A surface made of a helix and its neighboring loops poses a mixed chemical problem. A binder must cover nonpolar groups while finding partners for the charges and backbone atoms that it takes away from water. The target here is a TonB family protein from Spongiibacter pelagi, possibly a single domain of it, and the binder is an antibody Fv.

Target sequence: MAESKCPHDQGIYCPDIEAPRVTELKEGTVQIKYTVLPSGSVSDIEVLESTGDPRWVQAVTGTVHLWKYKKSQKEYKQEFKFSAVLGP

Starting design: VH: EVQLVESGAEVKKPGASVKVSCKASGYTSSDDVIHWVRQAPGQRLEWMGWISQINGLTKYSQKFQDRVTITRDTSASTAYMELSSLRSEDTAIYYCARMNFWPQFLDDDDDDDYYAYWGQGTLVTVSS VL: QSALTQPASVSGSPGQSITISCTGTSSDVILKYGVSWFQQHPGKAPKLMLYDVNKRPSGVSSRFSGSKSGNTASLTISGLQAEDEADYYCSSLSRTANYVFGGGTKLTVL

The predicted pose of the binder on its target:
């Protein structure tokens, strides 16, 4: 059966980023960098780049704050790029 | 100790909206989430949604997502749940519950208590 | 229609042990993220009894224990007492961070 679909090997819980509840949402991209703490929690999320609809920024950063990684001996940095493509 | 006090009972007509408040007193953590859970008379608990206290992210049950809005006022330590287009089936007790943000991911080595504080419940009666 | 299935009712006599099951119907992913158990007496708000499968918050009797095997979690109450008569709900996070309650189990102490 399916496990959480994390973009990185060390991810253990990565809820999907959902479209914000807004009208006339357009496509966009968001690139972020963040710290993965030894506990596996995400901290210090920094937006490196955002293109298109800016309302994707809060959807991405808010959801990535929920992500969990495997516990580790020391913290490390991780990057993630999100692209929203609204279908036909 | 945290106490959650919900707003008083409401009587509404079909088609109206209701907004229930949930005010926290005592020490609270920005890492908490506030859930809204309802229970019709004699029925099971139904999760409606939650709002994160650290960043305001909301999640909604698919059943309610078209009619429910959950908001917060961090300066008043209060969360709100608004349910629109009320029907008689919406007659229920509405609970708020404040829980640690990551109930299932607490550190194995950490003795910190996980907690769930519940409001007293708000009876909403929908009748014509 | 809950993603977490519980028996509708269980019963036991004072002093006995009973077990309430909670089975994930959609995937192991739900139970992989832990399970919490709530006790609810009539007219009262629920009370947290266990979290993360088997951990007890302060003030909860050691008579309450939990376990998980595959996609089924269990709450066991040993030394059953009249006060244990209540409804019991399991709960978990979904893969999308939605919260899910089981359908609830009525425990009767005979």
């Amino acid at each position: 059966m399916a496990e959480s679909k994390c973009p990185h090997d060390q991810g253990i819980y990565c809820p999907d980023i959902e479209a914000p509840r807004v009208t006339e949402l357009k496509e966009g991209t968001v690139q972020i960098k963040y710290t993965v703490l030894p506990s596996g929690s995400v901290s210090d999320i920094e937006v490196l780049e955002s293109t298109g609809d800016p309302r994707w920024v809060q959807a991405v950063t808010g959801t990535v704050h929920l992500w969990k990684y495997k516990k580790s001996q020391k913290e490390y940095k991780q990057e993630f790029k999100f692209s929203a493509v609204l279908g036909p | 100790e945290v106490q959650l006090v919900e707003s008083g009972a409401e009587v509404k007509k079909p088609g109206a909206s209701v907004k229930v408040s949930c005010k926290a007193s005592g020490y609270t953590s920005s890492d908490d989430v506030i859930h809204w859970v309802r229970q019709a008379p004699g029925q099971r608990l139904e999760w409606m949604g939650w709002i994160s206290q650290i960043n305001g992210l909301t999640k909604y049950s698919q059943k309610f997502q078209d009619r429910v809005t959950i908001t917060r006022d961090t300066s008043a330590s209060t969360a709100y749940m608004e349910l629109s287009s009320l029907r008689s089936e919406d007659t229920a007790i509405y609970y708020c519950a404040r829980m640690n943000f990551w109930p299932q991911f607490l550190d194995d080595d950490d003795d910190d208590d996980y907690y769930a504080y519940w409001g007293q419940g708000t009876l909403v009666t929908v009748s014509s | 229609q809950s993603a977490l299935t519980q028996p509708a009712s269980v019963s036991g006599s004072p002093g006995q042990s009973i077990t309430i099951s909670c089975t994930g119907t959609s995937s192991d992913v739900i139970l992989k993220y832990g399970v919490s158990w709530f006790q609810q007496h009539p007219g009262k708000a629920p009370k947290l009894m266990l979290y993360d499968v088997n951990k007890r918050p302060s003030g909860v009797s050691s008579r309450f224990s939990g376990s998980k095997s595959g996609n089924t979690a269990s709450l066991t109450i040993s030394g059953l007492q009249a006060e244990d008569e209540a409804d019991y709900y399991c709960s978990s996070l979904s893969r999308t961070a939605n919260y899910v309650f089981g359908g609830g189990t009525k425990l009767t102490v005979l």

All structures and changes in binding come from computation, not measurement. Binder residues carry H: for the heavy chain or L: for the light, target residues have no prefix, and numbering is sequential along each chain. Each variant is built on and compared with the reference, the best design so far.

At the start, CDR-H2 lies against the helix bearing Gly62, His65 and Leu66, while CDR-H3 and the light chain meet the loop around Tyr13.

## Variant 1: Polar residues in CDR-H2

With H:N55S + H:K59R, the binder is predicted to hold the target more firmly. H:Asn55 hydrogen-bonds to the Gly62 backbone, whereas serine bonds to Gln58 through its own backbone. H:Arg59 keeps the lysine's salt bridge to Glu18, packs against that residue and adds a hydrogen bond to the Asp16 backbone. Its broad guanidinium group plausibly suits this acidic loop, although the two changes are not separated. This variant becomes the reference.

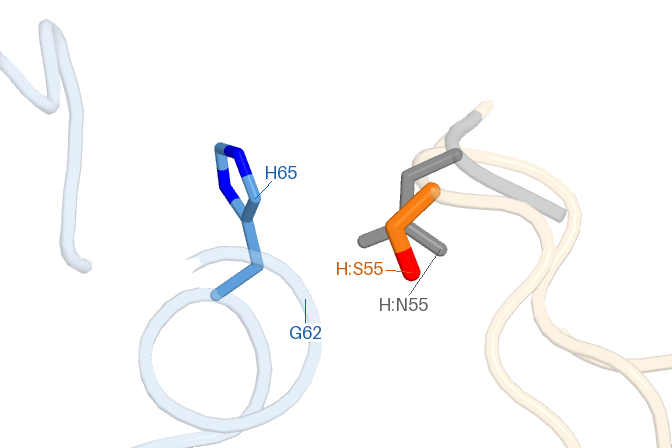
H:N55S near Gly62 and His65, with the old side chain gray, the new one orange and target residues blue. These views use one predicted model apiece and draw its polar contacts as dashes; the text follows the consensus of the predictions, so the two can differ.

## Variant 2: Larger rings

Carrying H:L57Y + H:F105W, the binder is expected to attach less firmly. In CDR-H2, H:Leu57 rests on Thr63, while tyrosine hydrogen-bonds to it and packs against Gly62 and Leu66. In CDR-H3, tryptophan retains only Ile12 of the phenylalanine's partners, giving up Tyr13 and Lys68. H:Ser55 also loses its bond to Gln58. These losses may outweigh the tyrosine's gains, and the reference stays.

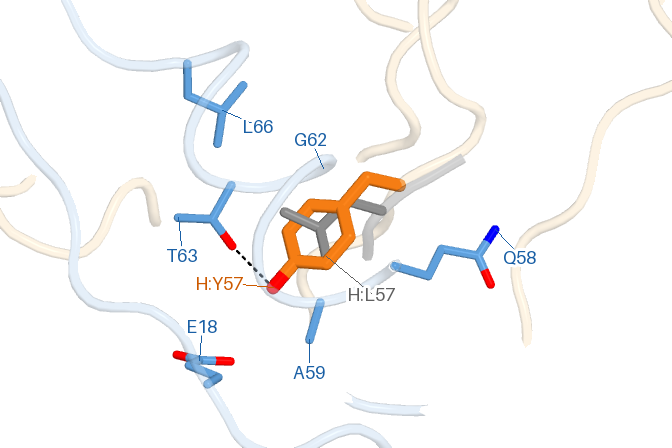
H:L57Y among Gln58, Gly62, Thr63 and Leu66.

## Variant 3: Around the Tyr13 loop

If you make H:F105I + L:I30R + L:A97L, predicted binding goes down sharply. Isoleucine keeps none of the ring's packing on Ile12, Tyr13 and Lys68. In CDR-L3, L:Leu97 still meets Pro15 but lacks the alanine's backbone hydrogen bond to Tyr13, and L:Ser94 loses its own. In CDR-L1, a marginal contact with the target's N-terminus disappears. A loosened hold on Tyr13 is a likely cause, and the changes are discarded.

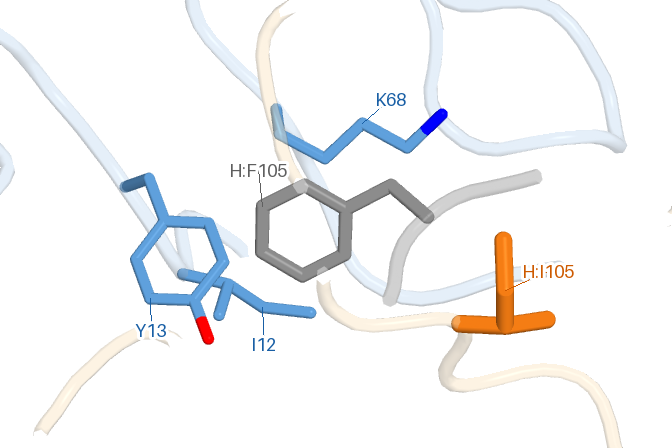
H:F105I beside Ile12, Tyr13 and Lys68.

## Variant 4: Tryptophan at H:59

After H:R59W + H:L106I, computed binding is greatly reduced. No reliable pose emerges, so the new contacts are unknown. H:Leu106 in CDR-H3 has no stable contact to lose, which directs suspicion toward the arginine: tryptophan cannot replace its charge opposite Glu18. The reference stands.

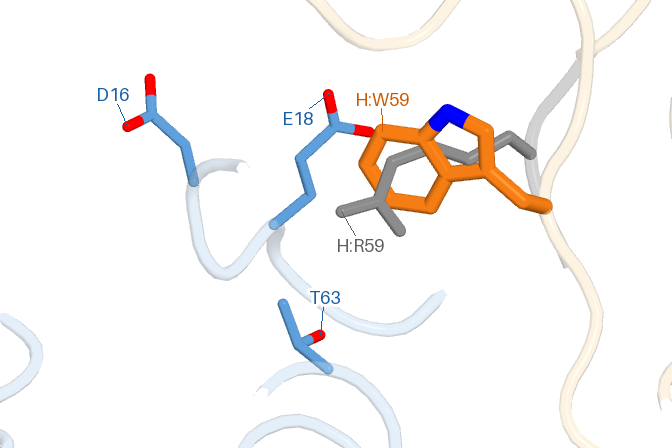
H:R59W near Asp16, Glu18 and Thr63, with the variant laid onto the earlier design's pose.

## Variant 5: Aromatics in CDR-H2

Binding with H:L57F + H:R59H is predicted to worsen markedly. Phenylalanine packs on Gly62 instead of Thr63. Histidine, shorter than arginine and mostly neutral, only grazes Glu18, leaving neither the salt bridge nor the bond to Asp16. H:Ile54 also leaves His65, and new contacts elsewhere apparently fail to compensate. Neither change is kept.

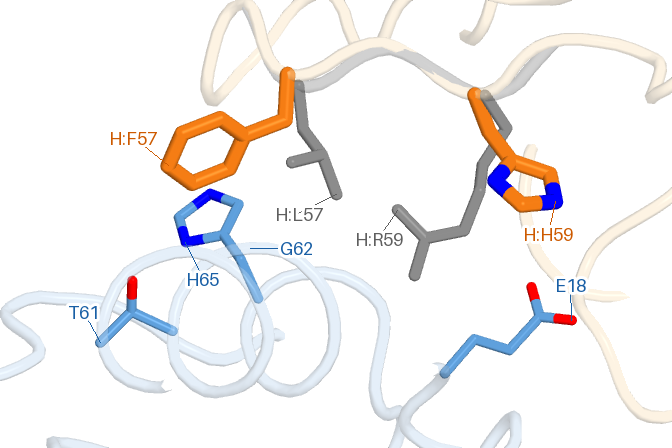
H:L57F + H:R59H near Glu18, Gly62 and His65, with the old binder laid onto the new pose.

## Variant 6: Lysine beside the helix

According to the model, H:S55K + L:S27G likely diminishes binding. H:Lys55 preserves the backbone bond to Gln58 and adds packing on Gly62, while glycine in CDR-L1 removes only a faint contact with Ala2. The contacts do not explain the decline, and the reference remains.

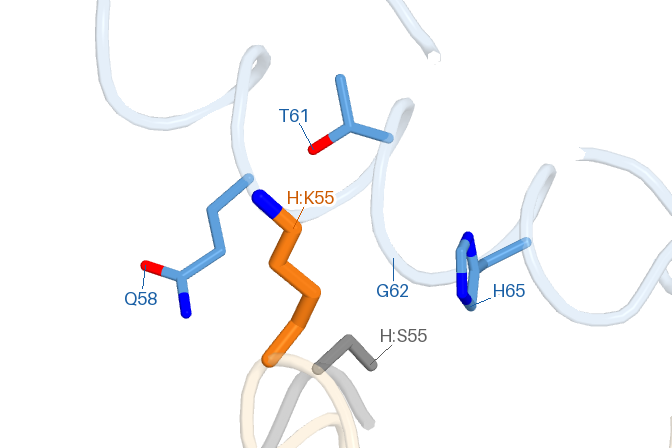
H:S55K beside Gln58, Thr61, Gly62 and His65.

## Variant 7: Rings in both chains

With H:R59W + L:A97Y, the binder is predicted to hold the target far less firmly. Again the pose is too uncertain to interpret. Besides removing the charge that faces Glu18, this variant puts a large ring where a methyl group meets Pro15, which may crowd the loop. It is set aside.

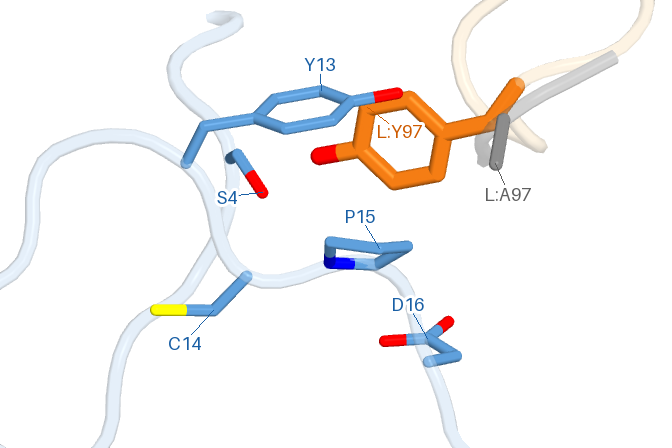
L:A97Y near Tyr13, Pro15 and Asp16, with the variant laid onto the earlier design's pose.

## Variant 8: Methionine at H:59

Carrying H:R59M + L:L93I, the binder is expected to attach less firmly. Methionine is long and flexible like arginine, but it makes no lasting contact with Asp16 or Glu18, suggesting that length alone is insufficient. At L:93 in CDR-L3, either residue merely brushes Tyr13. H:Trp102 also loses its hydrogen bond to the Leu66 backbone. The reference is retained.

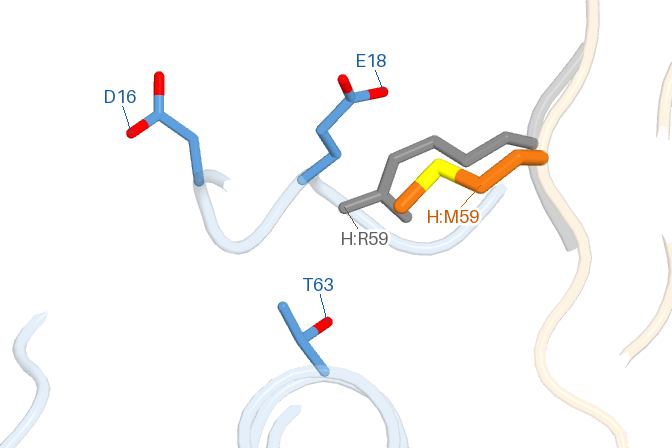
H:R59M opposite Asp16, Glu18 and Thr63.

## Variant 9: Polar light-chain changes

If you make L:I30N + L:S94H, predicted binding goes up. Asparagine gives up the isoleucine's glancing contacts with Ala2 and Glu3. Histidine maintains the serine's bond to Tyr13, which uses the binder's backbone and so can survive a change of side chain. Nearby, L:Leu93 now packs on Tyr13, while L:Arg95 leaves Ser4. Better coverage of the tyrosine may help, but neither change can be credited alone. Both enter the reference.

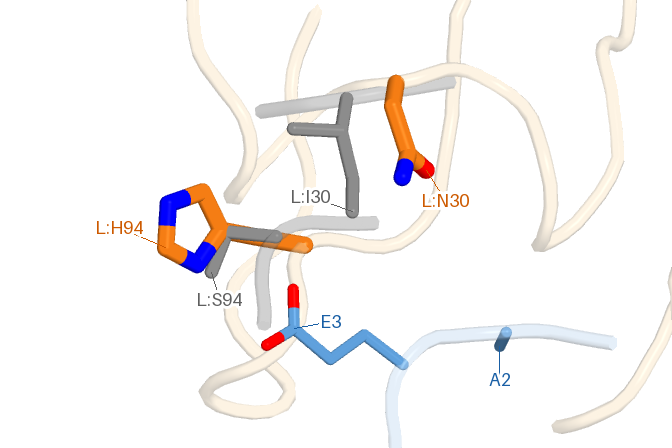
L:S94H + L:I30N, with the target's Ala2 and Glu3.

## Variant 10: Positions H:54 and L:95

After H:I54Y + L:R95K, computed binding is improved. Tyrosine packs on His65 as isoleucine does, but offers a flat aromatic face that may suit the imidazole better. H:Ser30 in CDR-H1 gains a backbone hydrogen bond to the same histidine. Lysine trades the arginine's packing on Lys5 for slight contact with Tyr13 and Pro15. The pair is carried forward.

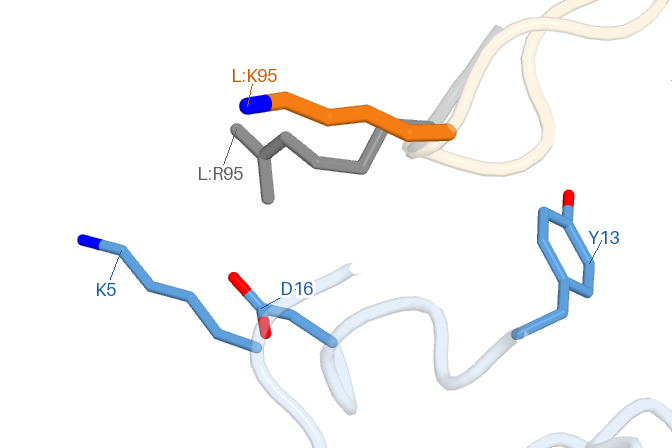
L:R95K near Lys5, Tyr13 and Asp16.

## Variant 11: Glycine and glutamate

Binding with H:R59G + H:D108E is predicted to worsen greatly. Glycine forfeits all of the arginine's contacts with Asp16 and Glu18. In CDR-H3, H:Asp108 forms a salt bridge to Lys71 that the longer glutamate does not sustain, so equal charge does not guarantee an equivalent contact. New CDR-L3 contacts with the acidic loop seem a poor substitute, and the reference stays.

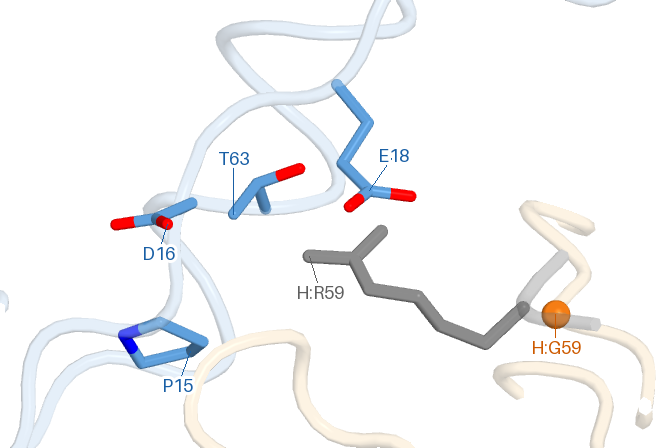
H:R59G facing Pro15, Asp16, Glu18 and Thr63.

## Variant 12: Small residues near His65

According to the model, H:S30G + H:Y54S likely diminishes binding. Both positions lose contact with His65, although H:Asp31 picks up a hydrogen bond to it. H:Trp102 loses its bond to Leu66, and L:Leu93 leaves Tyr13. Serine is probably too small to cover the histidine as the ring does. The variant is dropped.

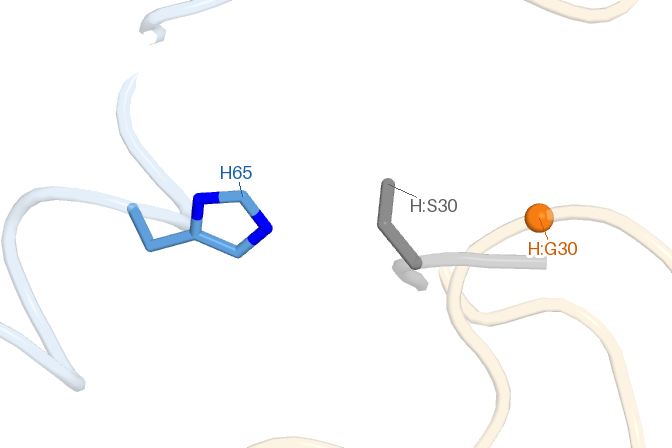
H:S30G beside His65.

## Variant 13: Across the heavy-chain loops

With H:T28I + H:S55N + H:D107I, the binder is predicted to hold the target more firmly. The restored H:Asn55 keeps the serine's backbone bond to Gln58 and adds hydrogen bonds to the Gln58 backbone and Thr61. These differ from its original bond to Gly62, showing how a residue's role depends on its surroundings. H:Tyr54 gains packing on Gly62, and H:Asp31 replaces H:Ser30 in bonding to His65.

Neither residue at H:28 has a stable contact, and H:107 stays marginal near Lys71. Asparagine thus offers the clearest explanation, though it is not tested alone. All three changes join the reference.

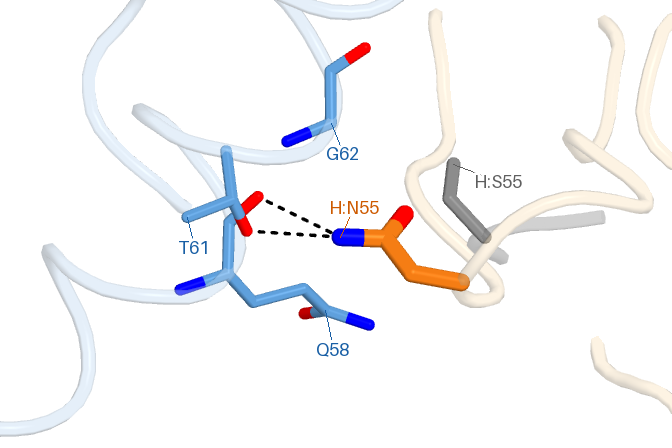
H:S55N against Gln58, Thr61 and Gly62.

## Variant 14: The target's N-terminus

Carrying L:K32R + L:K95A, the binder is expected to attach with about equal firmness. In CDR-L1, arginine turns a slight contact with Glu3 into packing and a salt bridge. Alanine meets Ser4 instead of brushing Tyr13 and Pro15. A salt bridge to a probably mobile terminus may be worth little, or the changes may cancel. The reference is unchanged.

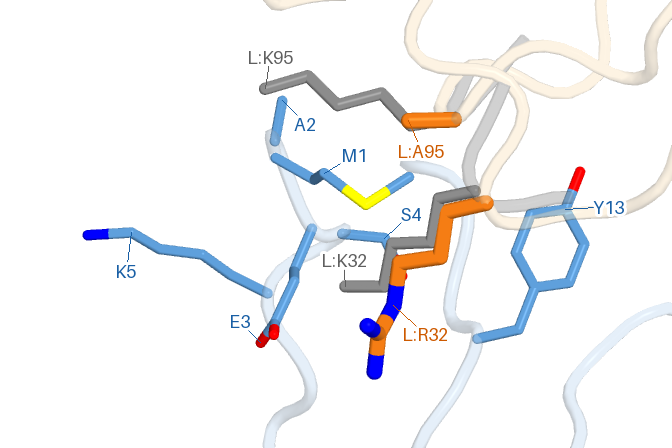
L:K95A + L:K32R near Glu3, Ser4, Lys5 and Tyr13.

## Variant 15: Aromatics at H:59 and L:97

If you make H:R59Y + L:A97W, predicted binding goes down steeply. Tyrosine packs on Glu18 but supplies neither the salt bridge nor the bond to Asp16. Tryptophan meets Pro15, as alanine already does, while contacts with Thr63, Leu66 and Tyr13 are lost elsewhere. Added bulk seems unable to replace charge, and the changes are not adopted.

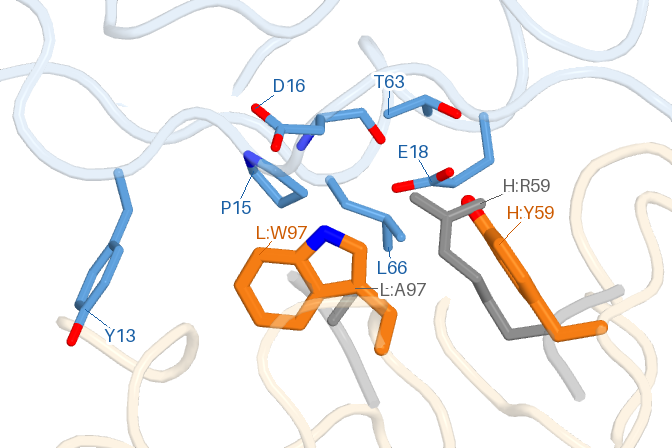
L:A97W + H:R59Y around Tyr13, Pro15, Asp16 and Glu18.

## Variant 16: Valine and lysine

After H:Y54V + H:R59K, computed binding is reduced. Valine retains His65 but not the tyrosine's reach to Ile45 and Gly62. Lysine preserves the Glu18 salt bridge but misses the Asp16 backbone. H:Asn55 exchanges its bonds to the Gln58 backbone and Thr61 for one to Gly62, and H:Asp31 releases His65. Either change could account for the decline, and the reference stands.

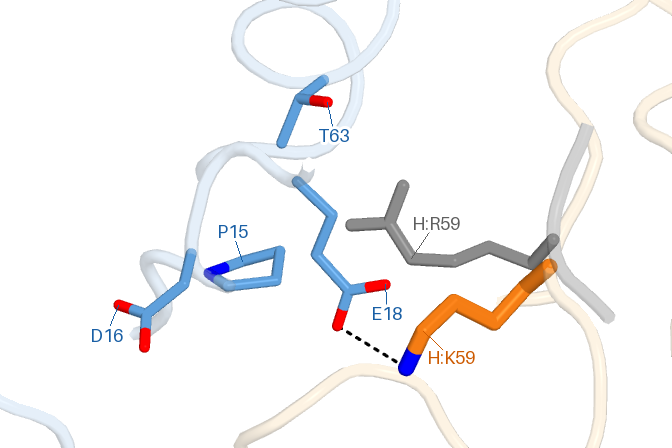
H:R59K opposite Pro15, Asp16 and Glu18.

## The resulting design

Variant 13 is the best overall, with a confidently modelled interface and far stronger predicted binding than the start. Its net changes are H:T28I + H:I54Y + H:K59R + H:D107I + L:I30N + L:S94H + L:R95K.

Final design: VH: EVQLVESGAEVKKPGASVKVSCKASGYISSDDVIHWVRQAPGQRLEWMGWISQYNGLTRYSQKFQDRVTITRDTSASTAYMELSSLRSEDTAIYYCARMNFWPQFLIDDDDDDYYAYWGQGTLVTVSS VL: QSALTQPASVSGSPGQSITISCTGTSSDVNLKYGVSWFQQHPGKAPKLMLYDVNKRPSGVSSRFSGSKSGNTASLTISGLQAEDEADYYCSSLHKTANYVFGGGTKLTVL

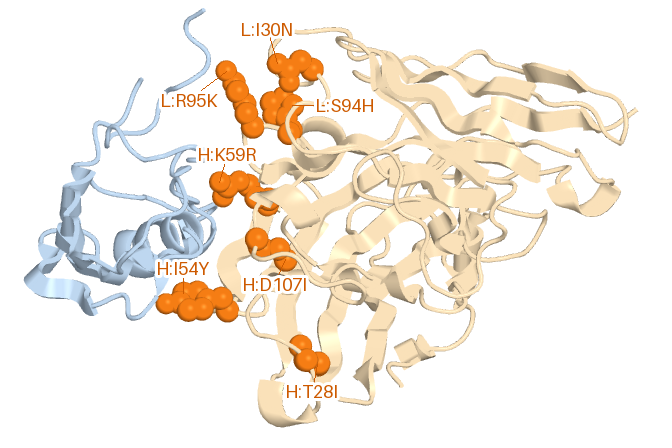
The final complex, with the target pale blue, the binder pale orange and side chains that differ from the start as orange spheres.

## What the target asks of a binder

The predictions most consistently favor arginine at H:59, pairing with Glu18 and reaching the Asp16 backbone. Every variant that replaces it fares worse, although each also carries another change.

Along the helix, they favor a tyrosine ring at H:54 over His65, an asparagine amide at H:55 for Gln58 and Thr61, and leucine at H:57. H:Trp50, H:Phe101 and H:Trp102 cover Leu66, and the heavy-chain framework engages Arg21, but none of these positions is varied. At the Tyr13 loop, the favored arrangement combines nonpolar packing from CDR-H3 and L:Leu93, a backbone hydrogen bond from L:94, and a small alanine at L:97 against Pro15.

The same predictions, all drawn from combined changes, argue against uncharged residues at H:59, small ones at H:54, rings at H:57, bulk at L:97 and replacement of H:Phe105. Added contact with the target's N-terminus brings no evident predicted benefit.